Researcher: The target is the bacteriophage minor capsid protein from Weissella bombi: MTDKPSIALFPIPGGRTTVQYFNGTKEMDFAWQLMVQEESPQDTAAIMWAIYGALTDENLVLDSTDDSFEFNYMTPNQPELEGEKNNMTVWSLSGTANLTI

The starting antibody Fv, numbered sequentially along each chain, is: VH: QVQLQQSRAELARPGASVKMSCKASGYTSTDSYVQWVKQRPGQALEWIGYIFPDFGTAKNNQKFKDKATLTADKSSSTAYMQLSSLTSDDSAVYYCARTDFEDEYWGQGTTLTVSS VL: DIVLTQSPAILSVTPGDSVSLSCRASQSIDGQLHWYQQRSHESPRLLITYADRRESGIPSRFSGNGSGTDFTLNINSVETEDFGMYFCQQWHALPLTFGGGTKLEIK

Computed backbone of the complex, before any changes:
Amino acid sequence: MTDKPSIALFPIPGGRTTVQYFNGTKEMDFAWQLMVQEESPQDTAAIMWAIYGALTDENLVLDSTDDSFEFNYMTPNQPELEGEKNNMTVWSLSGTANLTI
Amino acid sequence: QVQLQQSRAELARPGASVKMSCKASGYTSTDSYVQWVKQRPGQALEWIGYIFPDFGTAKNNQKFKDKATLTADKSSSTAYMQLSSLTSDDSAVYYCARTDFEDEYWGQGTTLTVSS
Amino acid sequence: DIVLTQSPAILSVTPGDSVSLSCRASQSIDGQLHWYQQRSHESPRLLITYADRRESGIPSRFSGNGSGTDFTLNINSVETEDFGMYFCQQWHALPLTFGGGTKLEIK
């Protein structure tokens, strides 16, 4: 089945270096945007608010699978309704992830 | 391996419109977006905008808001750019690029010539 | 819009020389600068991201540095395949913008 995705995450502009340590390491805010789509407006909203709840959890931990970074904290903005596109309801959520690299 | 194939060169008259395509093959990821870039000979590259093909949403450079319209066809993995009200200033090579967290892939470019 | 000014416009060198290409931003872009190579009749190719991170498959003779407004691309021991145009791009704010480019040509 080649169904279209319900959820996707994208890199977007707007990141910045927040702390510079020794040569070769620094903390950076990486800007991201998450998109959710489903045919049901109620399902799309429910999915997005569940994701938002998970991203605002004070115990959130994200591990690097290749040790290229250490996750410090997440700063999500509030979810926004984008509207109807291609018979799908679309919601977006942007924010930053602070990583040591 | 991901490849981006752009549509053939276009020759157009002033005032016309053209629609270019950028088709991805060998790519199954949904976490990428398509950017469009203009390059006139001997001049800087100009960012036109990007589109999230599977979601149908786009961000356009304000400079191109009345010139370029970005669309996508989810079923064919093809992004489109339509240029309207053509003038000689629109003569350029137009590139598409598909970007995700790991990689960035570029099409071969589509040359547009607008002759009066 | 953020303006990126590249210098020199043209850099004529002999293979084996080492060179530095400058990109200066009209305002701080922190470290959100990327470098591209474009050989004659080819599409742009991403070399360096975030000022100093070399992309996969890019030879170690390429390196970048800088932060804030002043950025440099270094090419140690230029090879014949390195001749072409080099562009910087800022990823700090929309609209994304590119520098005017530096042409690296054989002397």

Modeller: All structures here are model-generated, and the binding effects are predicted by scoring their interfaces, not measured.

Researcher: The first mutation is VH Tyr50→Leu, in CDR-H2, where the tyrosine only grazes target Ile12 and Pro13. How does it fare?

Modeller: Computed binding goes up, so this variant becomes the parent sequence. The leucine makes no lasting target contact, but VH Tyr33 gains a hydrogen bond to the backbone of target Pro11, and VH Lys59 gains one to target Gln33. The benefit seems indirect, perhaps because a smaller side chain lets its neighbours settle.

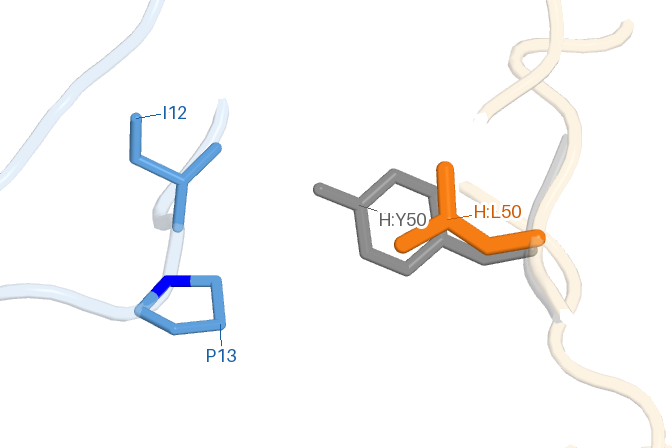
VH Tyr50→Leu beside target Ile12 and Pro13, with the old side chain gray, the new one orange and target residues blue. Each close-up shows one of several predicted models, with close polar atoms joined by dashes; the description keeps to bonds found in a majority of the models.

Researcher: What about VH Asp31→Leu, Phe52→Met and Phe101→Met, with VL His92→Gln?

Modeller: VH Asp31 brushes target Leu9 and Phe10, VH Phe52 lies against target Phe10 and Met35, and VH Phe101 covers target Leu9 to Pro11. VL His92 shares a backbone hydrogen bond with target Gly14. The variant scores far below the parent sequence and cannot be placed reliably on the target. Trading two rigid rings around target Phe10 for flexible methionines is a plausible cause, though no mutation is isolated.

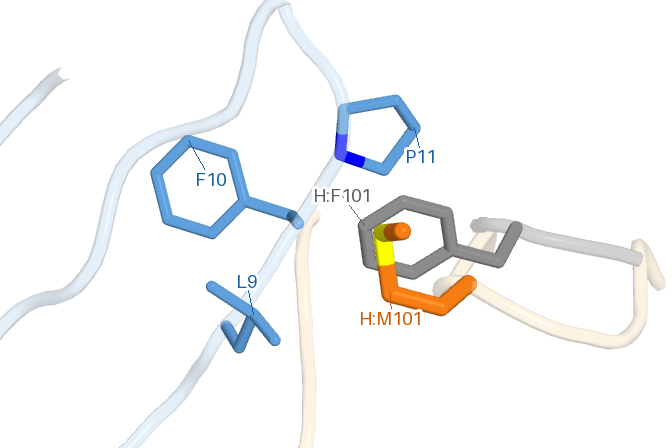
VH Phe101→Met with target Leu9, Phe10 and Pro11.

Researcher: And VL His92→Asn alone, at that CDR-L3 backbone bond to target Gly14?

Modeller: It scores level with the parent sequence, which stays. Asparagine keeps the bond, as expected for an interaction that uses no side-chain atoms. Nearby, VL Asp30 loses a backbone bond to target Thr17 and VL Gln32 leaves target Arg16, without evident net cost.

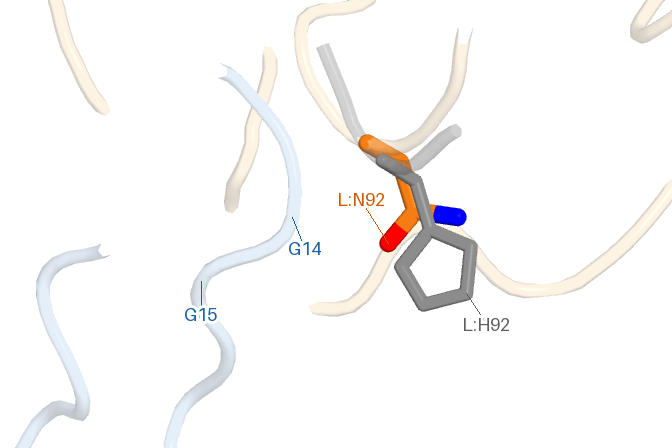
VL His92→Asn with target Gly14 and Gly15.

Researcher: Next are VH Thr99→Ile in CDR-H3 and VL Gln32→Tyr in CDR-L1. The threonine has no regular partner on the target, while the glutamine rests against target Gly15 and Arg16.

Modeller: The pair scores above the parent sequence, and both are carried forward. VH Ile99 just reaches target Pro11. VL Tyr32 spreads across target Gly14, Gly15, Arg16 and Met28 and hydrogen-bonds to the backbones of target Arg16 and Asp29, although VL Asp30 loses its backbone bond to target Thr17. Glycines leave backbone exposed, which suits a flat ring with a polar tip. That suggests the tyrosine matters more, but the mutations are not tested apart.

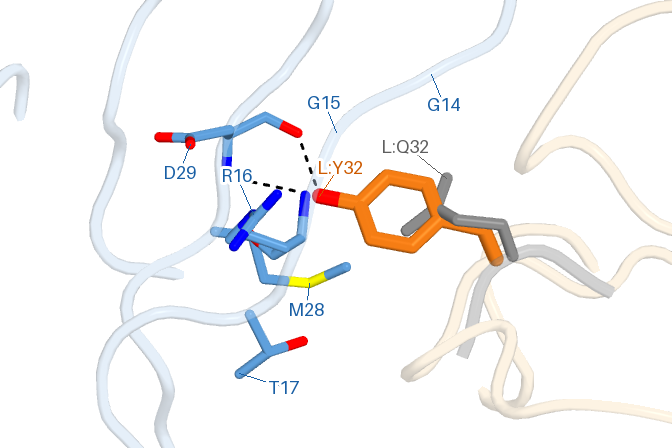
VL Gln32→Tyr with target Gly14 to Thr17, Met28 and Asp29.

Researcher: VH Thr57, in CDR-H2, touches target Met35 and Lys85. What does Thr57→Val do?

Modeller: Computed binding holds steady, and the parent sequence is unchanged. Valine keeps target Met35 and exchanges target Lys85 for Glu82. It has nearly the shape of threonine, so the hydroxyl appears dispensable.

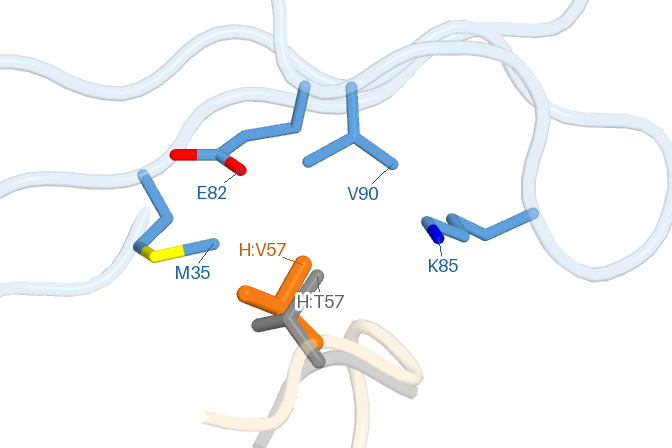
VH Thr57→Val with target Met35, Glu82, Lys85 and Val90.

Researcher: How about VH Phe101→Trp, enlarging the CDR-H3 ring that covers target Leu9, Phe10 and Pro11?

Modeller: This one scores about the same and is not kept. Tryptophan holds those contacts and adds a hydrogen bond to the backbone of target Leu9. VH Phe52 shifts from target Met35 to Ile12, and VH Phe55 gains target Pro5. There seems to be room for the larger ring, but no clear reward.

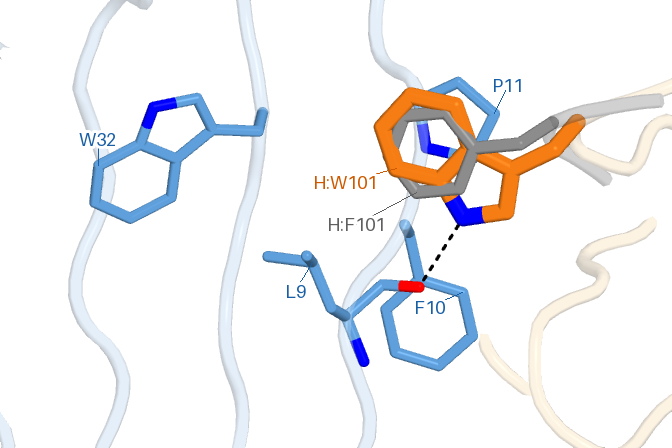
VH Phe101→Trp with target Leu9, Phe10, Pro11 and Trp32.

Researcher: What happens to VL His92→Asn with VL Tyr32 in place? The histidine now hydrogen-bonds to the backbone of target Gly15.

Modeller: Again computed binding hardly moves, so histidine stays. Asparagine only skims target Pro13 to Gly15, while VL Asp30 gains a hydrogen bond to target Thr17. The loss and gain may offset each other.

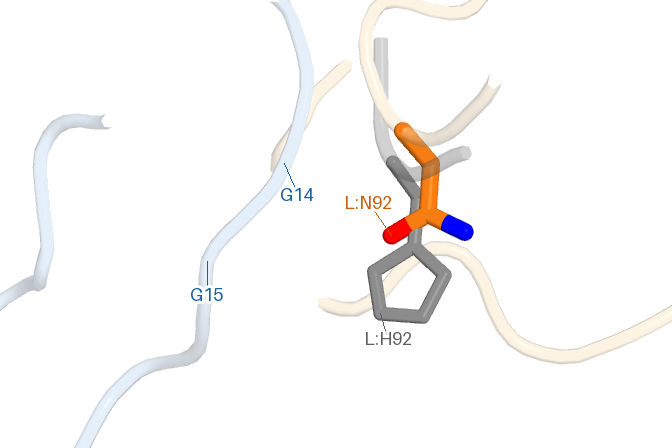
VL His92→Asn beside target Gly14 and Gly15.

Researcher: Now take VH Ser32→Gly with VH Asp54→Leu. The serine lightly touches target Phe10, and the aspartate meets target Pro5 and makes a backbone hydrogen bond with target Gln37.

Modeller: Computed binding goes down sharply, and no trustworthy binding position emerges. Glycine could loosen CDR-H1, and leucine removes a polar group that may help shape the CDR-H2 turn. Either or both could be responsible.

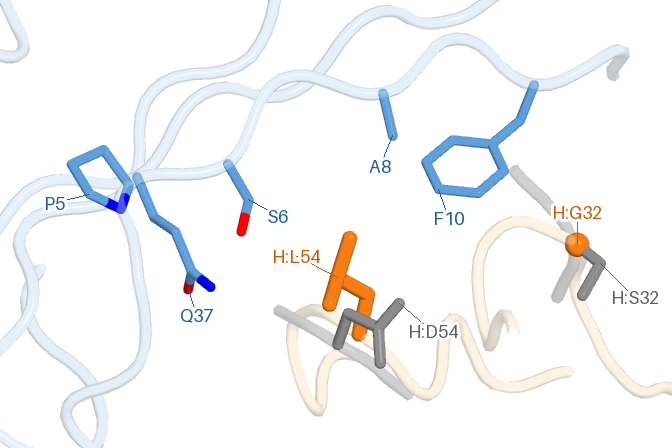
VH Asp54→Leu and Ser32→Gly with target Pro5, Ser6, Ala8, Phe10 and Gln37.

Researcher: Suppose VH Thr57→Val is paired with VL Arg53→Ile. The threonine sits by target Met35 and Lys85, and the arginine, in CDR-L2, grazes target Ile101.

Modeller: The result is a tie with the parent sequence, so neither is adopted. VH Val57 again meets target Met35 and Glu82, while VL Ile53 falls out of contact. VH Phe55 picks up target Ser6, and VL Trp91 bonds to the backbone of target Ile12. Losing so light an arginine contact apparently costs little here.

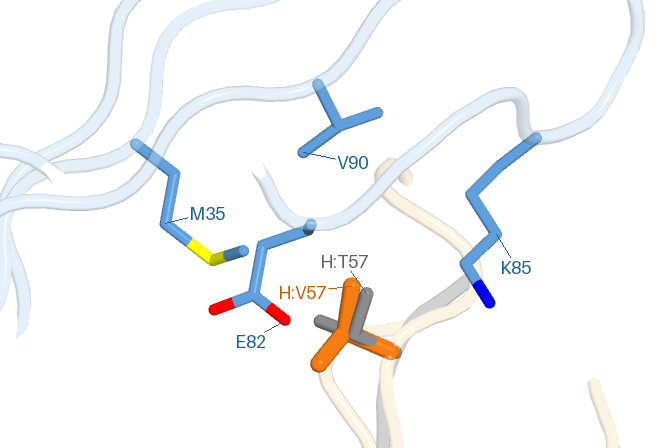
VH Thr57→Val near target Met35, Glu82, Lys85 and Val90.

Researcher: What if the ring over target Leu9 to Pro11 gains a hydroxyl, through VH Phe101→Tyr?

Modeller: That scores below the parent sequence. Tyrosine keeps the packing and even hydrogen-bonds to the backbone of target Phe10, so the contacts do not explain the drop. Possibly burying a hydroxyl on this nonpolar patch costs more than the bond repays, whereas tryptophan brings extra nonpolar surface along with its polar group.

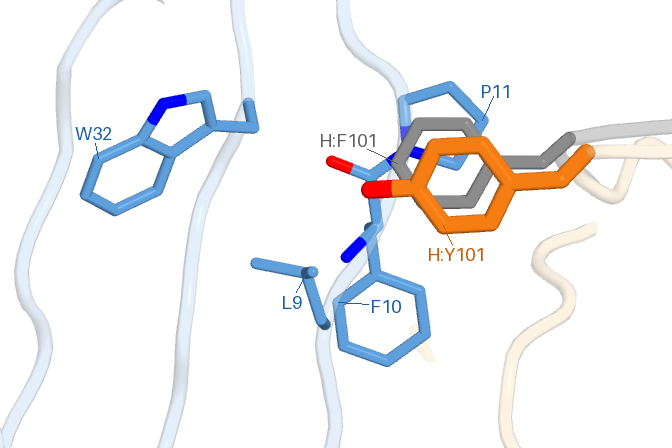
VH Phe101→Tyr with target Leu9, Phe10, Pro11 and Trp32.

Researcher: How do VH Thr57→Gln and VL Trp91→Val fare together?

Modeller: The threonine touches target Met35 and Lys85. The tryptophan, in CDR-L3, lies over target Ile12 and Pro13 and bonds backbone to backbone with target Gly14. Computed binding goes down a long way. VH Gln57 keeps target Met35 and hydrogen-bonds to target Gln33, while VL Val91 retains only the backbone bond. VH Tyr33 loses its contact with target Phe10 and its bond to target Pro11, and VH Lys59 loses target Gln33. Removing the broad ring probably undermines this region, though the glutamine may contribute.

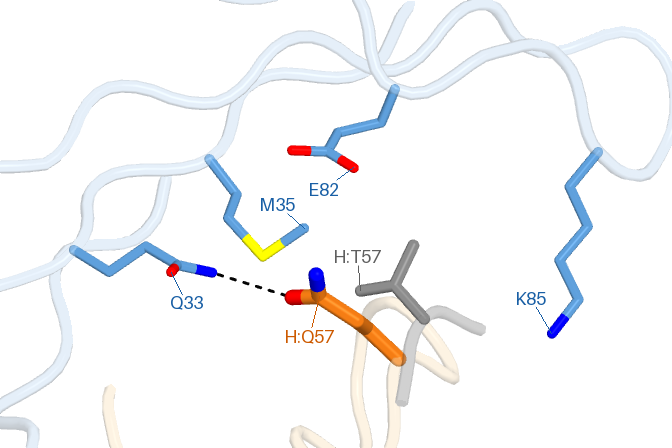
VH Thr57→Gln with target Gln33, Met35, Glu82 and Lys85.

Researcher: Another variant combines VH Leu50→Tyr, Thr57→Val and Phe101→Trp with VL His92→Asn. What do the old residues touch, and how does it score?

Modeller: VH Leu50 stays clear of the target, VH Thr57 meets target Met35 and Lys85, VH Phe101 covers target Leu9 to Pro11, and VL His92 bonds to the backbone of target Gly15. The combination scores above the parent sequence and replaces it.

The restored VH Tyr50 grazes target Ile12 and Pro13, VH Val57 meets target Met35 and Glu82, and VL Asn92 keeps the bond to target Gly15. VH Trp101 retains the old packing, bonds to the backbone of target Leu9 and now reaches target Trp32. VH Phe52 moves from target Met35 to Ile12, and VH Lys59 loses its bond to target Gln33. Three of these mutations are neutral alone and the other undoes an earlier gain, so their effects seem to depend on context, and none can take sole credit.

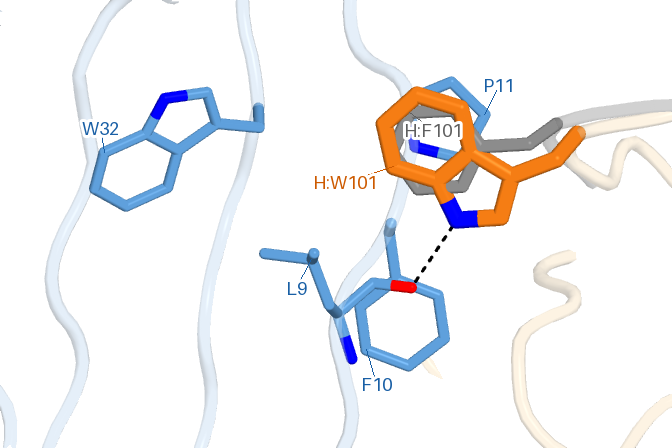
VH Phe101→Trp among target Leu9, Phe10, Pro11 and Trp32.

Researcher: VH Glu102, in CDR-H3, makes no persistent contact with the target. What does Glu102→Gly do?

Modeller: Computed binding goes down. Glycine makes no contact either, so the interface offers no direct explanation. Added flexibility might unsettle the loop that presents VH Trp101.

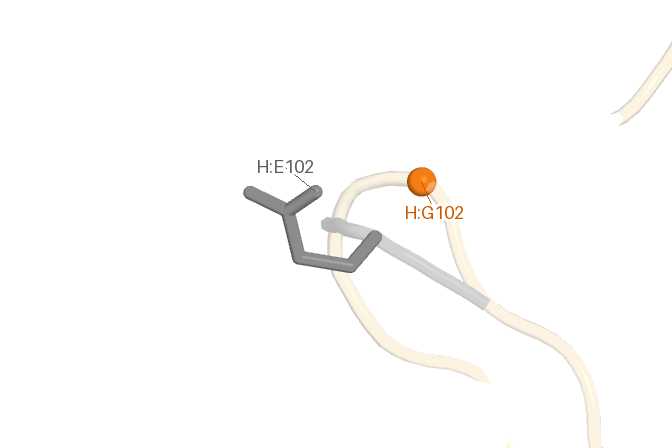
VH Glu102→Gly, with no target residue close enough to be drawn.

Researcher: Consider VH Tyr33→Asn, Phe55→Lys and Ile99→Phe, plus VL Leu94→Ala.

Modeller: VH Tyr33 sits against target Phe10 and Pro11, bonding to the proline's backbone. VH Phe55 nestles among target Pro5, Ala8, Phe10, Met35, Val36, Gln37 and Val90. VH Ile99 brushes target Pro11, and VL Leu94 rests on target Pro13. This variant scores far below the parent sequence, with no dependable placement on the target. A charged lysine in that mostly nonpolar site is a likely culprit, but the other mutations also remove packing or add bulk.

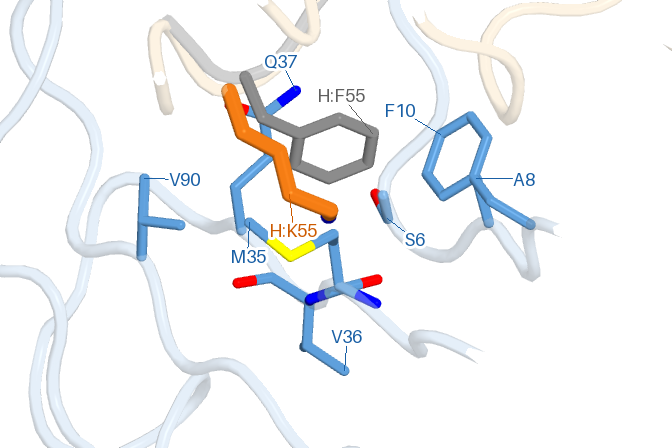
VH Phe55→Lys, with the variant laid onto the parent sequence's pose, among target Ser6, Ala8, Phe10, Met35, Val36, Gln37 and Val90.

Researcher: What about VH Glu102→Gly with VL Gly31→Ala? The glutamate is away from the target, and the CDR-L1 glycine just touches target Thr17.

Modeller: There is a large fall in computed binding. Neither new residue holds a target contact, although VH Phe52 regains target Met35. The fall exceeds that from VH Glu102→Gly alone, suggesting that the alanine adds a cost.

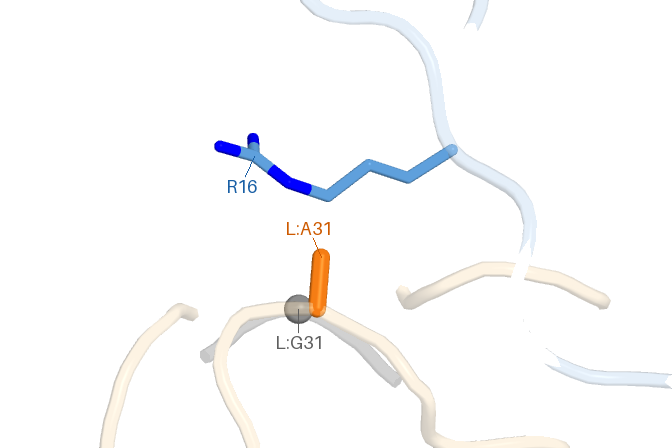
VL Gly31→Ala near target Arg16, with the old binder laid onto the new pose.

Researcher: And VL Gly31→Ala by itself, next to target Thr17?

Modeller: It scores below the parent sequence too. Alanine brushes target Thr17, Lys26 and Met28 without packing firmly. Glycine may allow a close approach, or a backbone shape that helps position VL Tyr32.

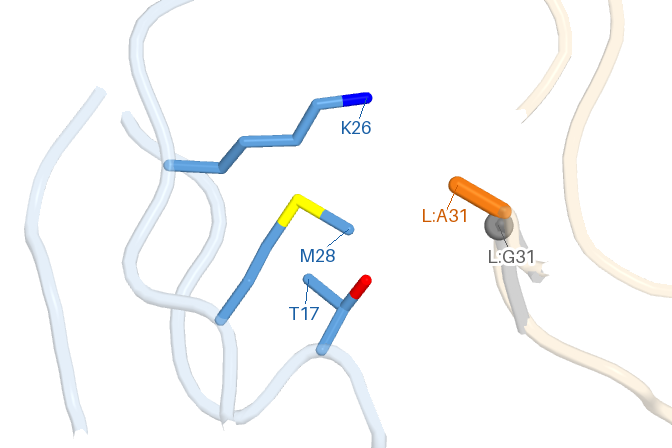
VL Gly31→Ala with target Thr17, Lys26 and Met28.

Researcher: In the current parent sequence, VL Arg53 lies right against target Ile101. How does Arg53→Ile do alone?

Modeller: Computed binding goes down. The isoleucine loses that contact, probably because it lacks arginine's reach, and VH Phe52 regains target Met35. The earlier variant carrying this mutation may have escaped a penalty because the arginine contact was only marginal there.

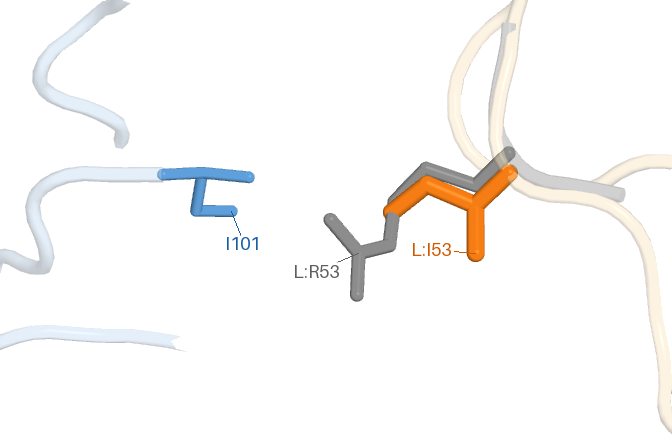
VL Arg53→Ile with target Ile101.

Researcher: Then there are VH Thr30→Asn, Tyr33→Leu, Ile99→Asn and Asp100→Glu.

Modeller: VH Thr30 skims target Ala8 and Phe10, while VH Ile99 and Asp100 graze target Pro11. VH Tyr33 presses against target Phe10 and Pro11 and bonds to the proline's backbone. The variant scores far below the parent sequence. VH Asn30 keeps its light contacts, but VH Leu33 loses the bond and most of the packing, and VH Asn99 and Glu100 drift out of contact. VH Phe52 also trades target Ile12 and Gln33 for Met35, and VH Asp54 leaves target Pro5. Losing the tyrosine is the most plausible cause, though it is not isolated.

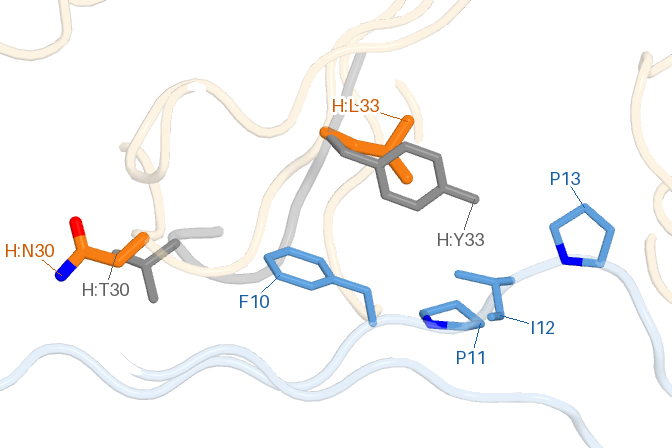
VH Tyr33→Leu and Thr30→Asn with target Phe10, Pro11, Ile12 and Pro13.

Researcher: Which design is best overall?

Modeller: It is the one that differs from the start by VH Thr57→Val, Thr99→Ile and Phe101→Trp, and VL Gln32→Tyr and His92→Asn. It scores far above the starting design, with moderate confidence in its predicted interface. Its sequence is: VH: QVQLQQSRAELARPGASVKMSCKASGYTSTDSYVQWVKQRPGQALEWIGYIFPDFGVAKNNQKFKDKATLTADKSSSTAYMQLSSLTSDDSAVYYCARIDWEDEYWGQGTTLTVSS VL: DIVLTQSPAILSVTPGDSVSLSCRASQSIDGYLHWYQQRSHESPRLLITYADRRESGIPSRFSGNGSGTDFTLNINSVETEDFGMYFCQQWNALPLTFGGGTKLEIK

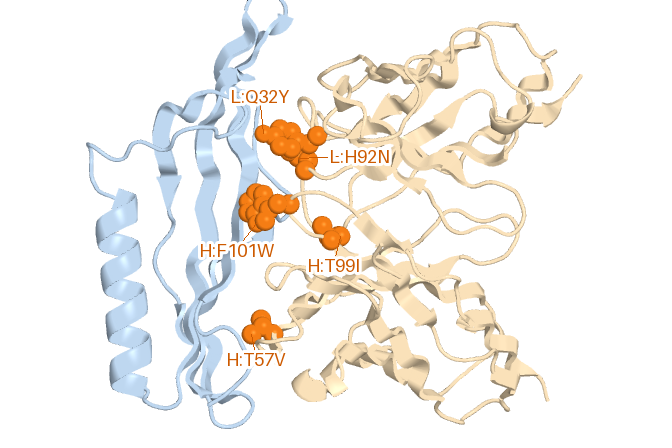
The whole final complex, with the target pale blue, the binder pale orange and side chains that differ from the start as orange spheres.

Researcher: So what does this target want from a binder?

Modeller: The predictions favor aromatic side chains along target Leu9 to Arg16. That means VH Tyr33, Phe52 and either Trp or Phe at VH 101 around target Phe10 and Pro11, and VL Trp91 over target Ile12 and Pro13, with VL Leu94 and Leu96 alongside. VL Tyr32 both covers the glycine-rich loop and bonds to target backbone. VH Phe55 fills the nonpolar site by target Met35, while VL Tyr50 covers target Met28 and Phe30.

At the edges, the favored design keeps VH Asp54 by target Gln37, a salt bridge from VL Asp52 to target Lys26, and the long VL Arg53 against target Ile101. VH 57 accepts Thr or Val, and VL 92 accepts His or Asn.

The predictions argue against tyrosine at VH 101, alanine in place of VL Gly31 and glycine in place of VH Glu102. They also discourage replacing the central rings with smaller or charged side chains, although that evidence comes only from combined mutations.